# Mutating a helical minibinder against a Methylomonas DUF4154 protein

The starting design was a 68-residue minibinder that laid its first and fourth helices against its target, a DUF4154 domain-containing protein from Methylomonas.

Target sequence: MLFRNKRWRVYAQVLLLLPVGYGPSCCVANAALAVKDSDLIRASIIEKIARFITWPEWGGEQFTLCASANAPLLPAIQNYYANETLANKPVKLLVFEKAADVAECQVVYVNVELKDQLPAIVETVQNQPVLLVVENKNAAEQGAHIDFFIDNNKINLEVNRNALNKSGLSASYHLLKVANLVGPN

Starting binder: ESDDEKYLSLIYKADQILKKYPDISFEEFEDKFEEEIKKNPKLMDFYEKNLTTEDIFEQAELLKEMNQ

On the binder's first helix, Leu8, Ile11, Tyr12 and Asp15 gathered around target Ile41, while Glu5, Lys13 and Asp15 formed salt bridges with target Lys36, Asp37 and Lys48, respectively. On the fourth, Gln59, Leu63 and Met66 covered a surface that included target Lys48, Phe52 and Ile155. All structures and outcomes described here were computed, not measured in the laboratory. Each mutant was made from the running best and compared with it.

## S9H+M66I

S9H+M66I weakened predicted binding. On the first helix, His9 gained a hydrogen bond to target Asp37, which serine had only grazed. On the fourth, the shorter, branched Ile66 met target Arg51 but lost methionine's contacts with target Ile49 and Leu157. The binder moved, and its Asn67 lost a hydrogen bond to target Lys48. Neither mutation could be blamed alone.

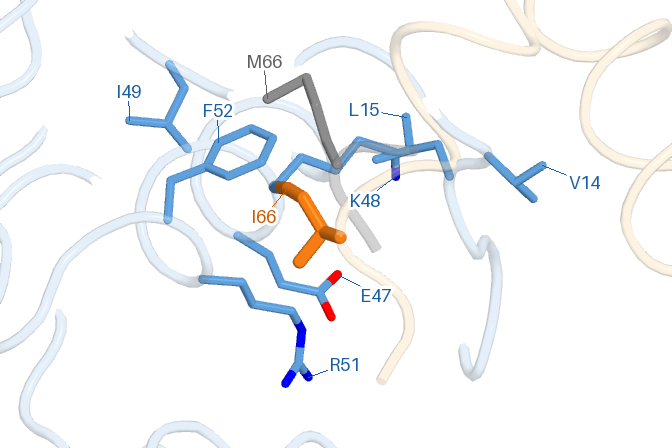
M66I near target Lys48, Ile49, Arg51 and Phe52, with the old binder overlaid on the new pose, the old side chain gray, the new one orange and target residues blue. Throughout, dashed lines are the polar contacts of just the one model drawn; only those that persist from model to model count as bonds in the text.

## D4I

D4I was about neutral for predicted binding and was not kept. Near the start of the first helix, aspartate and isoleucine both rested against target Ile150, so a more hydrophobic partner apparently offered little there.

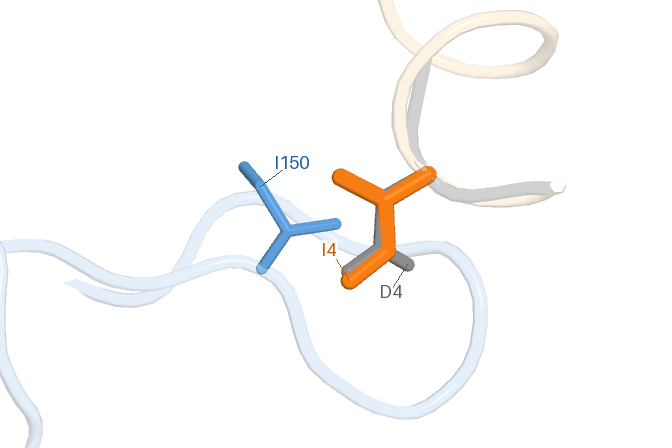
D4I beside target Ile150, with the old binder overlaid on the new pose.

## L62M

L62M was a gain for modelled binding and became the running best. Both side chains reached from the fourth helix to target Val178. Flexible methionine may have fitted more comfortably, but the unchanged contacts did not explain the gain.

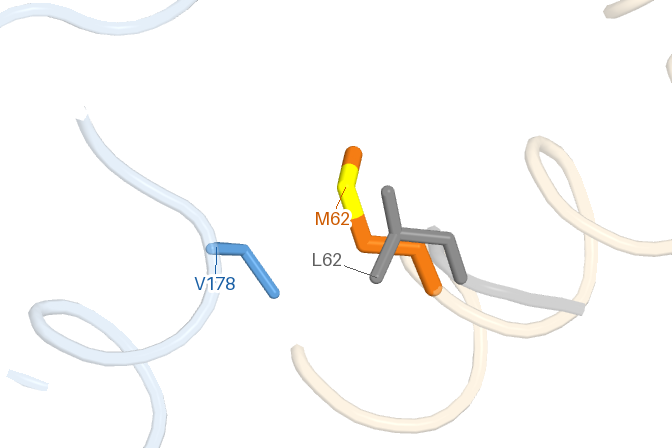
L62M beside target Val178.

## Y12T

Y12T was predicted to make binding much weaker. The tyrosine had spread from the first helix across target Asp37, Leu40 and Ile41. Threonine reached only Asp37, hydrogen-bonding to its backbone. That bond was probably poor compensation for uncovering two hydrophobic side chains.

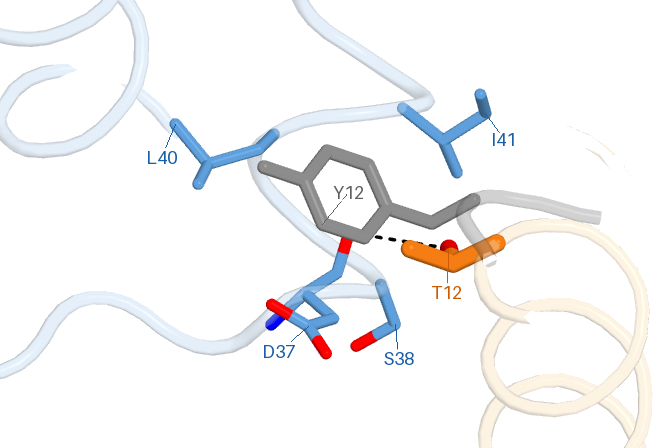
Y12T among target Asp37, Ser38, Leu40 and Ile41.

## N50L

N50L greatly weakened computed binding. Asn50, on the binder's third helix, had only brushed target Asn153, and leucine found no lasting partner. The binder repositioned, breaking the hydrogen bond from its Asn67 to target Lys48. So faint an original contact hardly explained the loss, although asparagine may have helped set the binder's local shape.

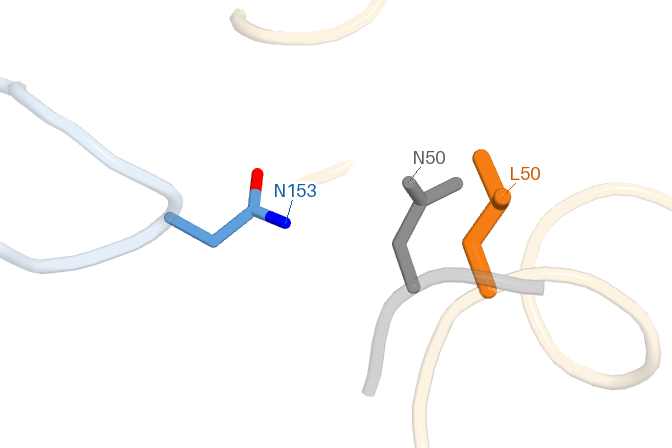
N50L near target Asn153.

## S9T

S9T counted as neutral in the prediction and was set aside. Threonine, like serine, merely skimmed target Asp37 and Ser38, and its extra methyl group found no new partner.

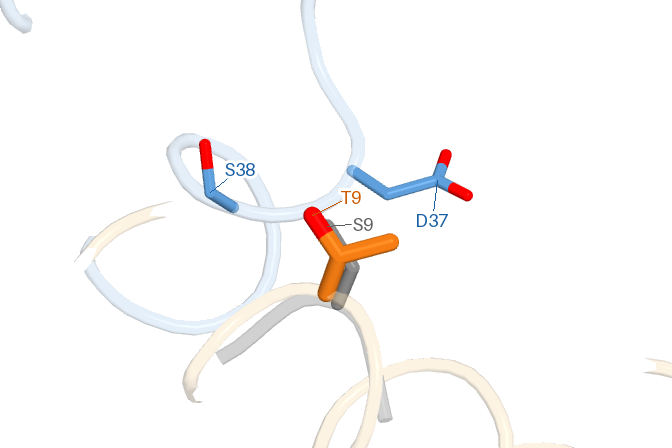
S9T near target Asp37 and Ser38.

## D4Y+I11L

D4Y+I11L was a loss for predicted binding. Tyr4 stayed against target Ile150 and added a hydrogen bond to target Glu135, while Leu11 kept target Ile41 and also reached Ile155. On the same helix, however, binder Tyr7 and Leu8 lost contact with target Lys154 and Ile155, respectively. The new contacts may have come at their neighbours' expense.

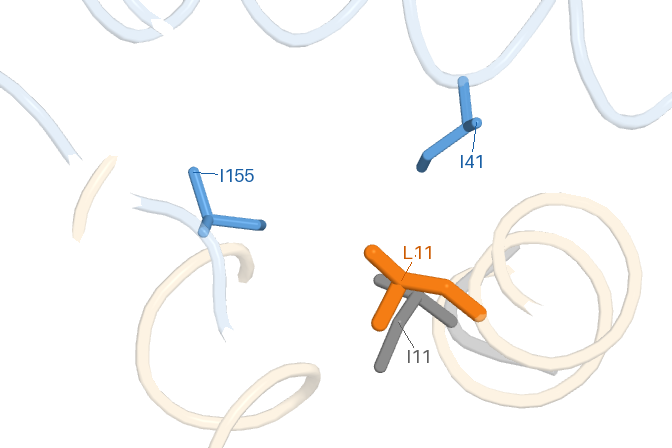
I11L beside target Ile41 and Ile155.

## D15N+N40D

D15N+N40D was predicted to make binding stronger, and both mutations joined L62M in the running best. Asn15 remained against target Ile41 but gave up the salt bridge to target Lys48. Binder Lys19 also no longer sat close to that like-charged lysine, and binder Glu5 gained a hydrogen bond to target Ser38 and a salt bridge to target Arg42, despite approaching target Asp39.

These changes may have outweighed the lost bridge. Position 40, in a binder loop, had no stable target contact before or after, but the credit could not be divided between the mutations.

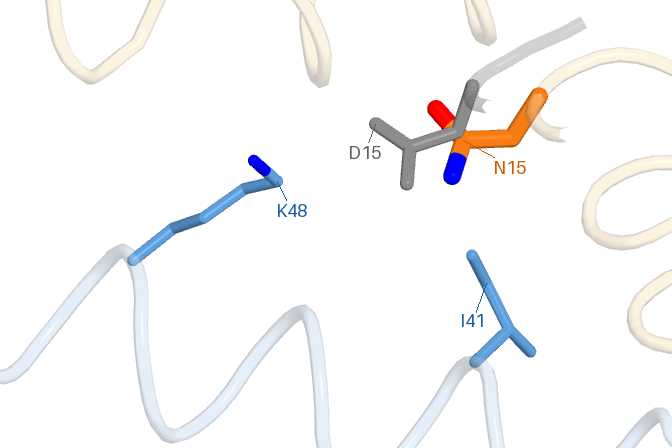
D15N beside target Ile41 and Lys48.

## N67D

N67D improved predicted binding and was carried forward. In the running best, Asn67 at the end of the fourth helix had only grazed target Lys48 and Phe52. Aspartate formed a salt bridge with Lys48, plausibly supplying the countercharge that had left with binder Asp15.

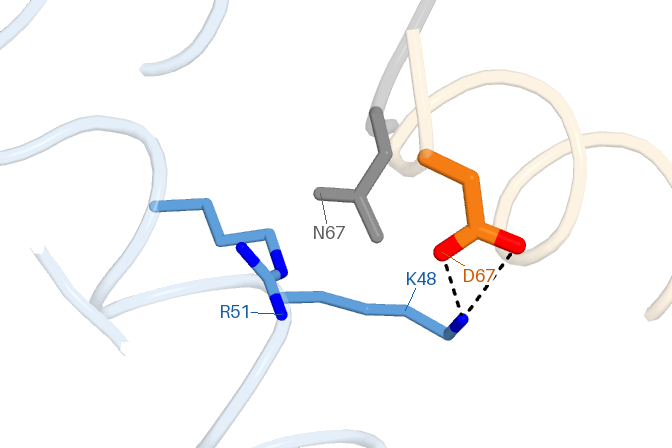
N67D near target Lys48 and Arg51.

## L63N

L63N was a heavy loser in the binding prediction. Leu63 had extended from the fourth helix to target Ile41, Lys48 and Ile155, whereas asparagine retained only Lys48. The binder shifted, and its Glu5 lost its bonds to target Ser38 and Arg42. A polar amide was probably ill suited to the space between two isoleucines.

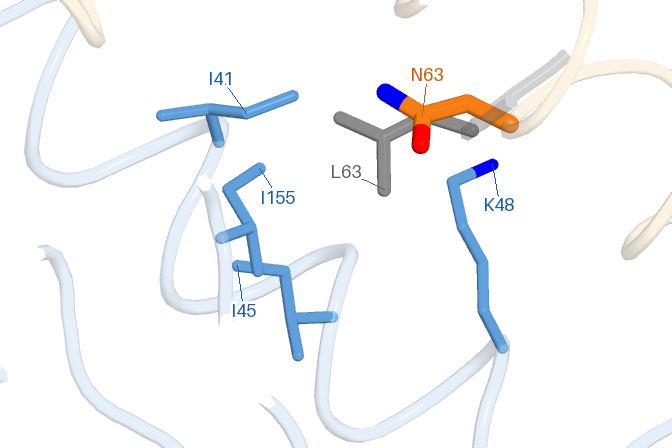
L63N among target Ile41, Ile45, Lys48 and Ile155.

## E5Q

E5Q amounted to a loss for modelled binding. Glutamate had formed salt bridges with target Lys36 and Arg42 and a hydrogen bond with Ser38, while glutamine made only glancing contacts. Because the two are similar in size, the negative charge seemed to be what mattered, even with target Asp39 nearby.

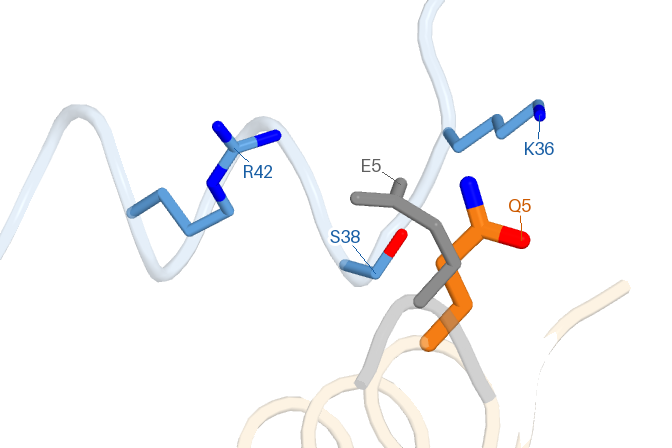
E5Q near target Lys36, Ser38 and Arg42.

## Q59G

Q59G was predicted to make binding weaker. Gln59 had lain against target Lys154 and hydrogen-bonded to the backbone of Ile155 in the same strand. Glycine did neither, the binder moved, and its Leu8 left target Ile41. Glycine may also have loosened the fourth helix.

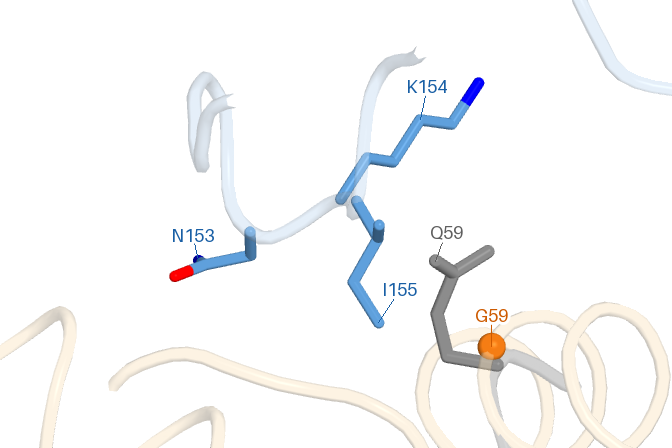
Q59G beside target Asn153, Lys154 and Ile155.

## L51V

L51V had essentially no effect on computed binding and was not retained. The shorter valine, in a binder loop, nearly lost leucine's contact with target Asn153, suggesting that this contact contributed little.

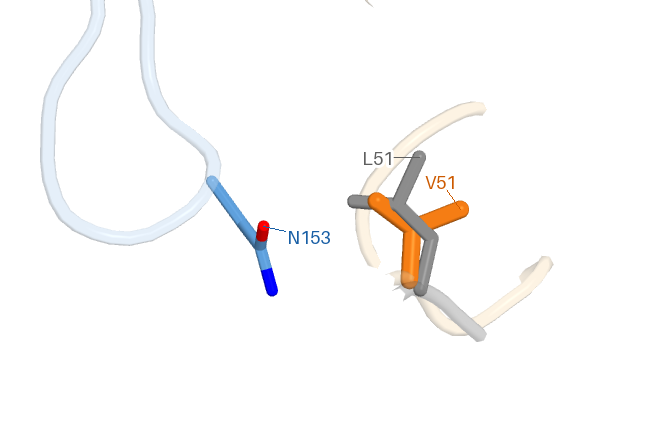
L51V near target Asn153, with the old binder overlaid on the new pose.

## N15W

N15W came out neutral for predicted binding, so Asn15 stayed. Tryptophan kept target Ile41 and added Ser44 and Lys48, but binder Leu63 lost contact with target Ile155. The gain and the loss may have cancelled.

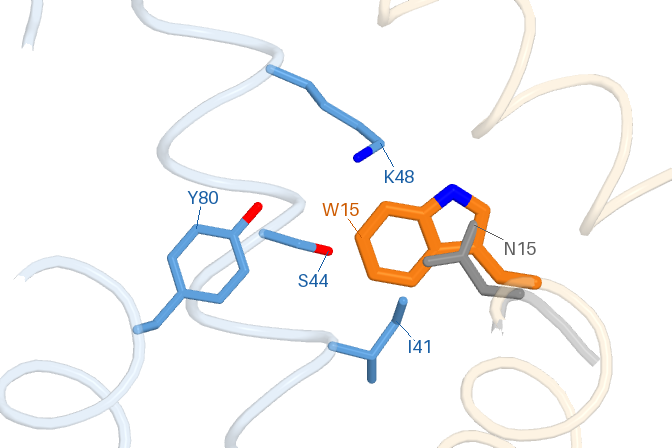
N15W among target Ile41, Ser44, Lys48 and Tyr80.

## L63Q

L63Q was a large loss for modelled binding. Like asparagine, glutamine held target Lys48 but lost Ile41 and Ile155. The binder again moved, and its Glu5 parted from target Ser38 and Arg42. A longer amide was no remedy, which pointed to a need for hydrophobic character.

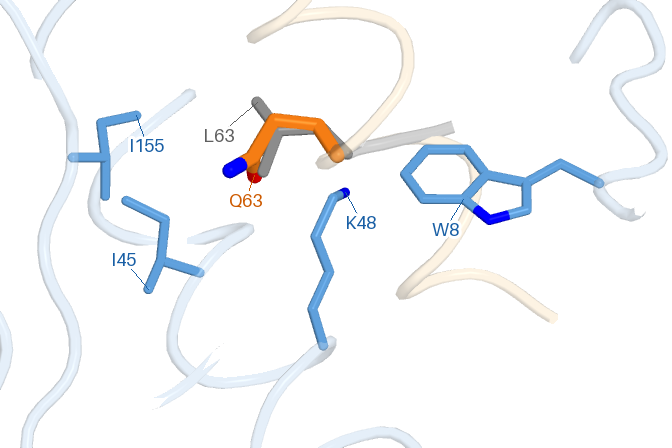
L63Q near target Ile45, Lys48 and Ile155, with the old binder overlaid on the new pose.

## S9H+K13N

S9H+K13N was predicted to make binding weaker. This time His9 only skimmed target Asp37 and Ser38, while Asn13, a helical turn away, lost lysine's salt bridge to Asp37. The binder resettled, and its Glu5 lost its bonds to target Ser38 and Arg42. Removing the lysine was a plausible cause, but K13N was not tested alone.

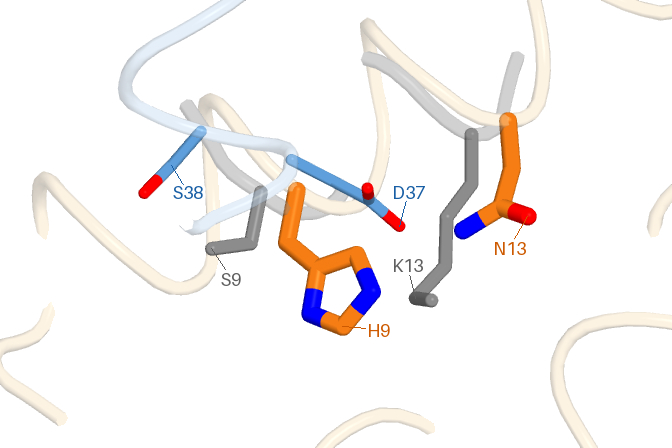
S9H+K13N near target Asp37 and Ser38.

## S9R+L63F

S9R+L63F sharply weakened predicted binding. Arg9 remained as marginal to the interface as serine. Phe63 kept target Lys48 and Ile155 but exchanged Ile41 for Ile45, and binder Asn15 also lost target Ile41 as the binder moved. The ring may have been too bulky for the site, although a contribution from arginine could not be excluded.

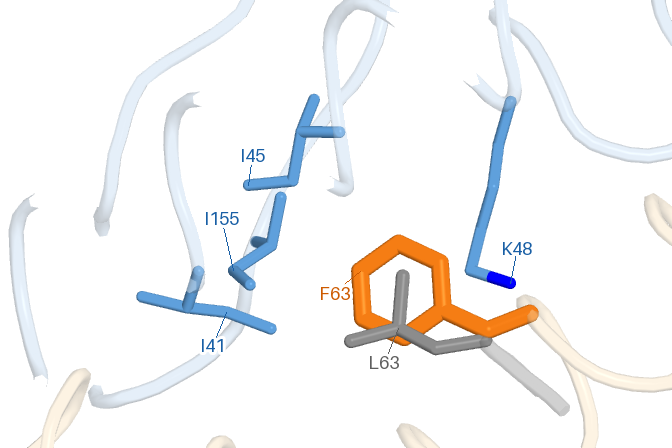
L63F among target Ile41, Ile45, Lys48 and Ile155.

## E5Y+Y12W

E5Y+Y12W lost by a wide margin in the binding prediction. Tyr5 gave up the salt bridges to target Lys36 and Arg42 and the hydrogen bond to Ser38. Trp12 preserved tyrosine's contacts and added a hydrogen bond to target Asp37, but the binder changed position. The lost charge probably hurt, as in E5Q, while the effect of tryptophan itself remained unresolved.

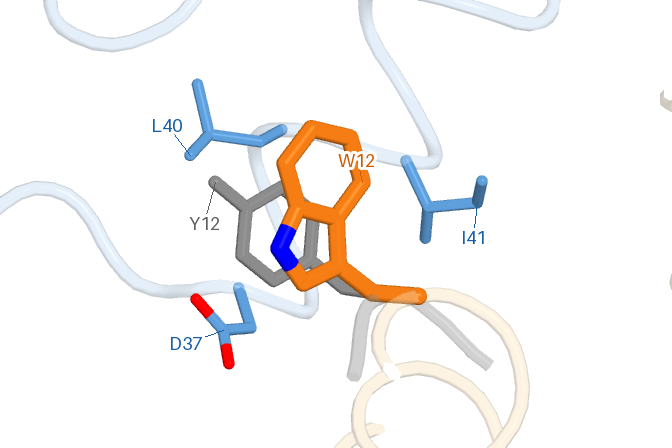
Y12W beside target Asp37, Leu40 and Ile41.

## D15N+N40D+L62M+N67D

The best design overall carried D15N+N40D+L62M+N67D. Its predicted binding was far better than that of the starting design, and its interface was modelled with confidence.

Final binder: ESDDEKYLSLIYKANQILKKYPDISFEEFEDKFEEEIKKDPKLMDFYEKNLTTEDIFEQAEMLKEMDQ

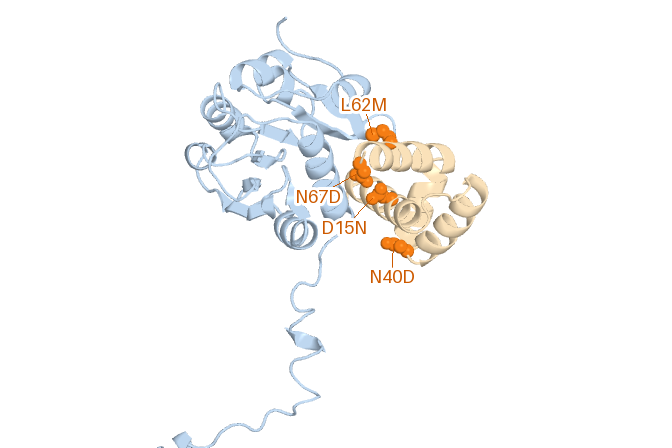
The final complex, with the target pale blue, the binder pale orange and the side chains changed by D15N+N40D+L62M+N67D as orange spheres.

## What the target wants from a binder

The predictions favored hydrophobic cover around target Ile41, with leucine at binder position 63 reaching across to target Ile155 and a large aromatic such as Tyr12 also covering target Leu40. Binder Tyr7, Leu8 and Ile11 lined the interface too, though none was tested alone. Methionine was preferred to leucine at position 62, for no evident reason.

Around this core, they favored matched polar partners: binder Glu5 for target Lys36 and Arg42, binder Asp67 for target Lys48, binder Gln59 for the backbone of target Ile155 and, less certainly, binder Lys13 for target Asp37. Binder Asn50, whose backbone hydrogen-bonded to target Asn153 in the final design, was worth preserving, and Asn15 and Asp40 were favored as a pair.

The changes to avoid were polar amides and possibly bulky rings at position 63, a small side chain at 12, loss of the charge at 5, glycine at 59 and leucine at 50. Positions 4, 9, 15 and 51 each tolerated a single mutation without benefit, and added contacts alone were no guarantee of better predicted binding.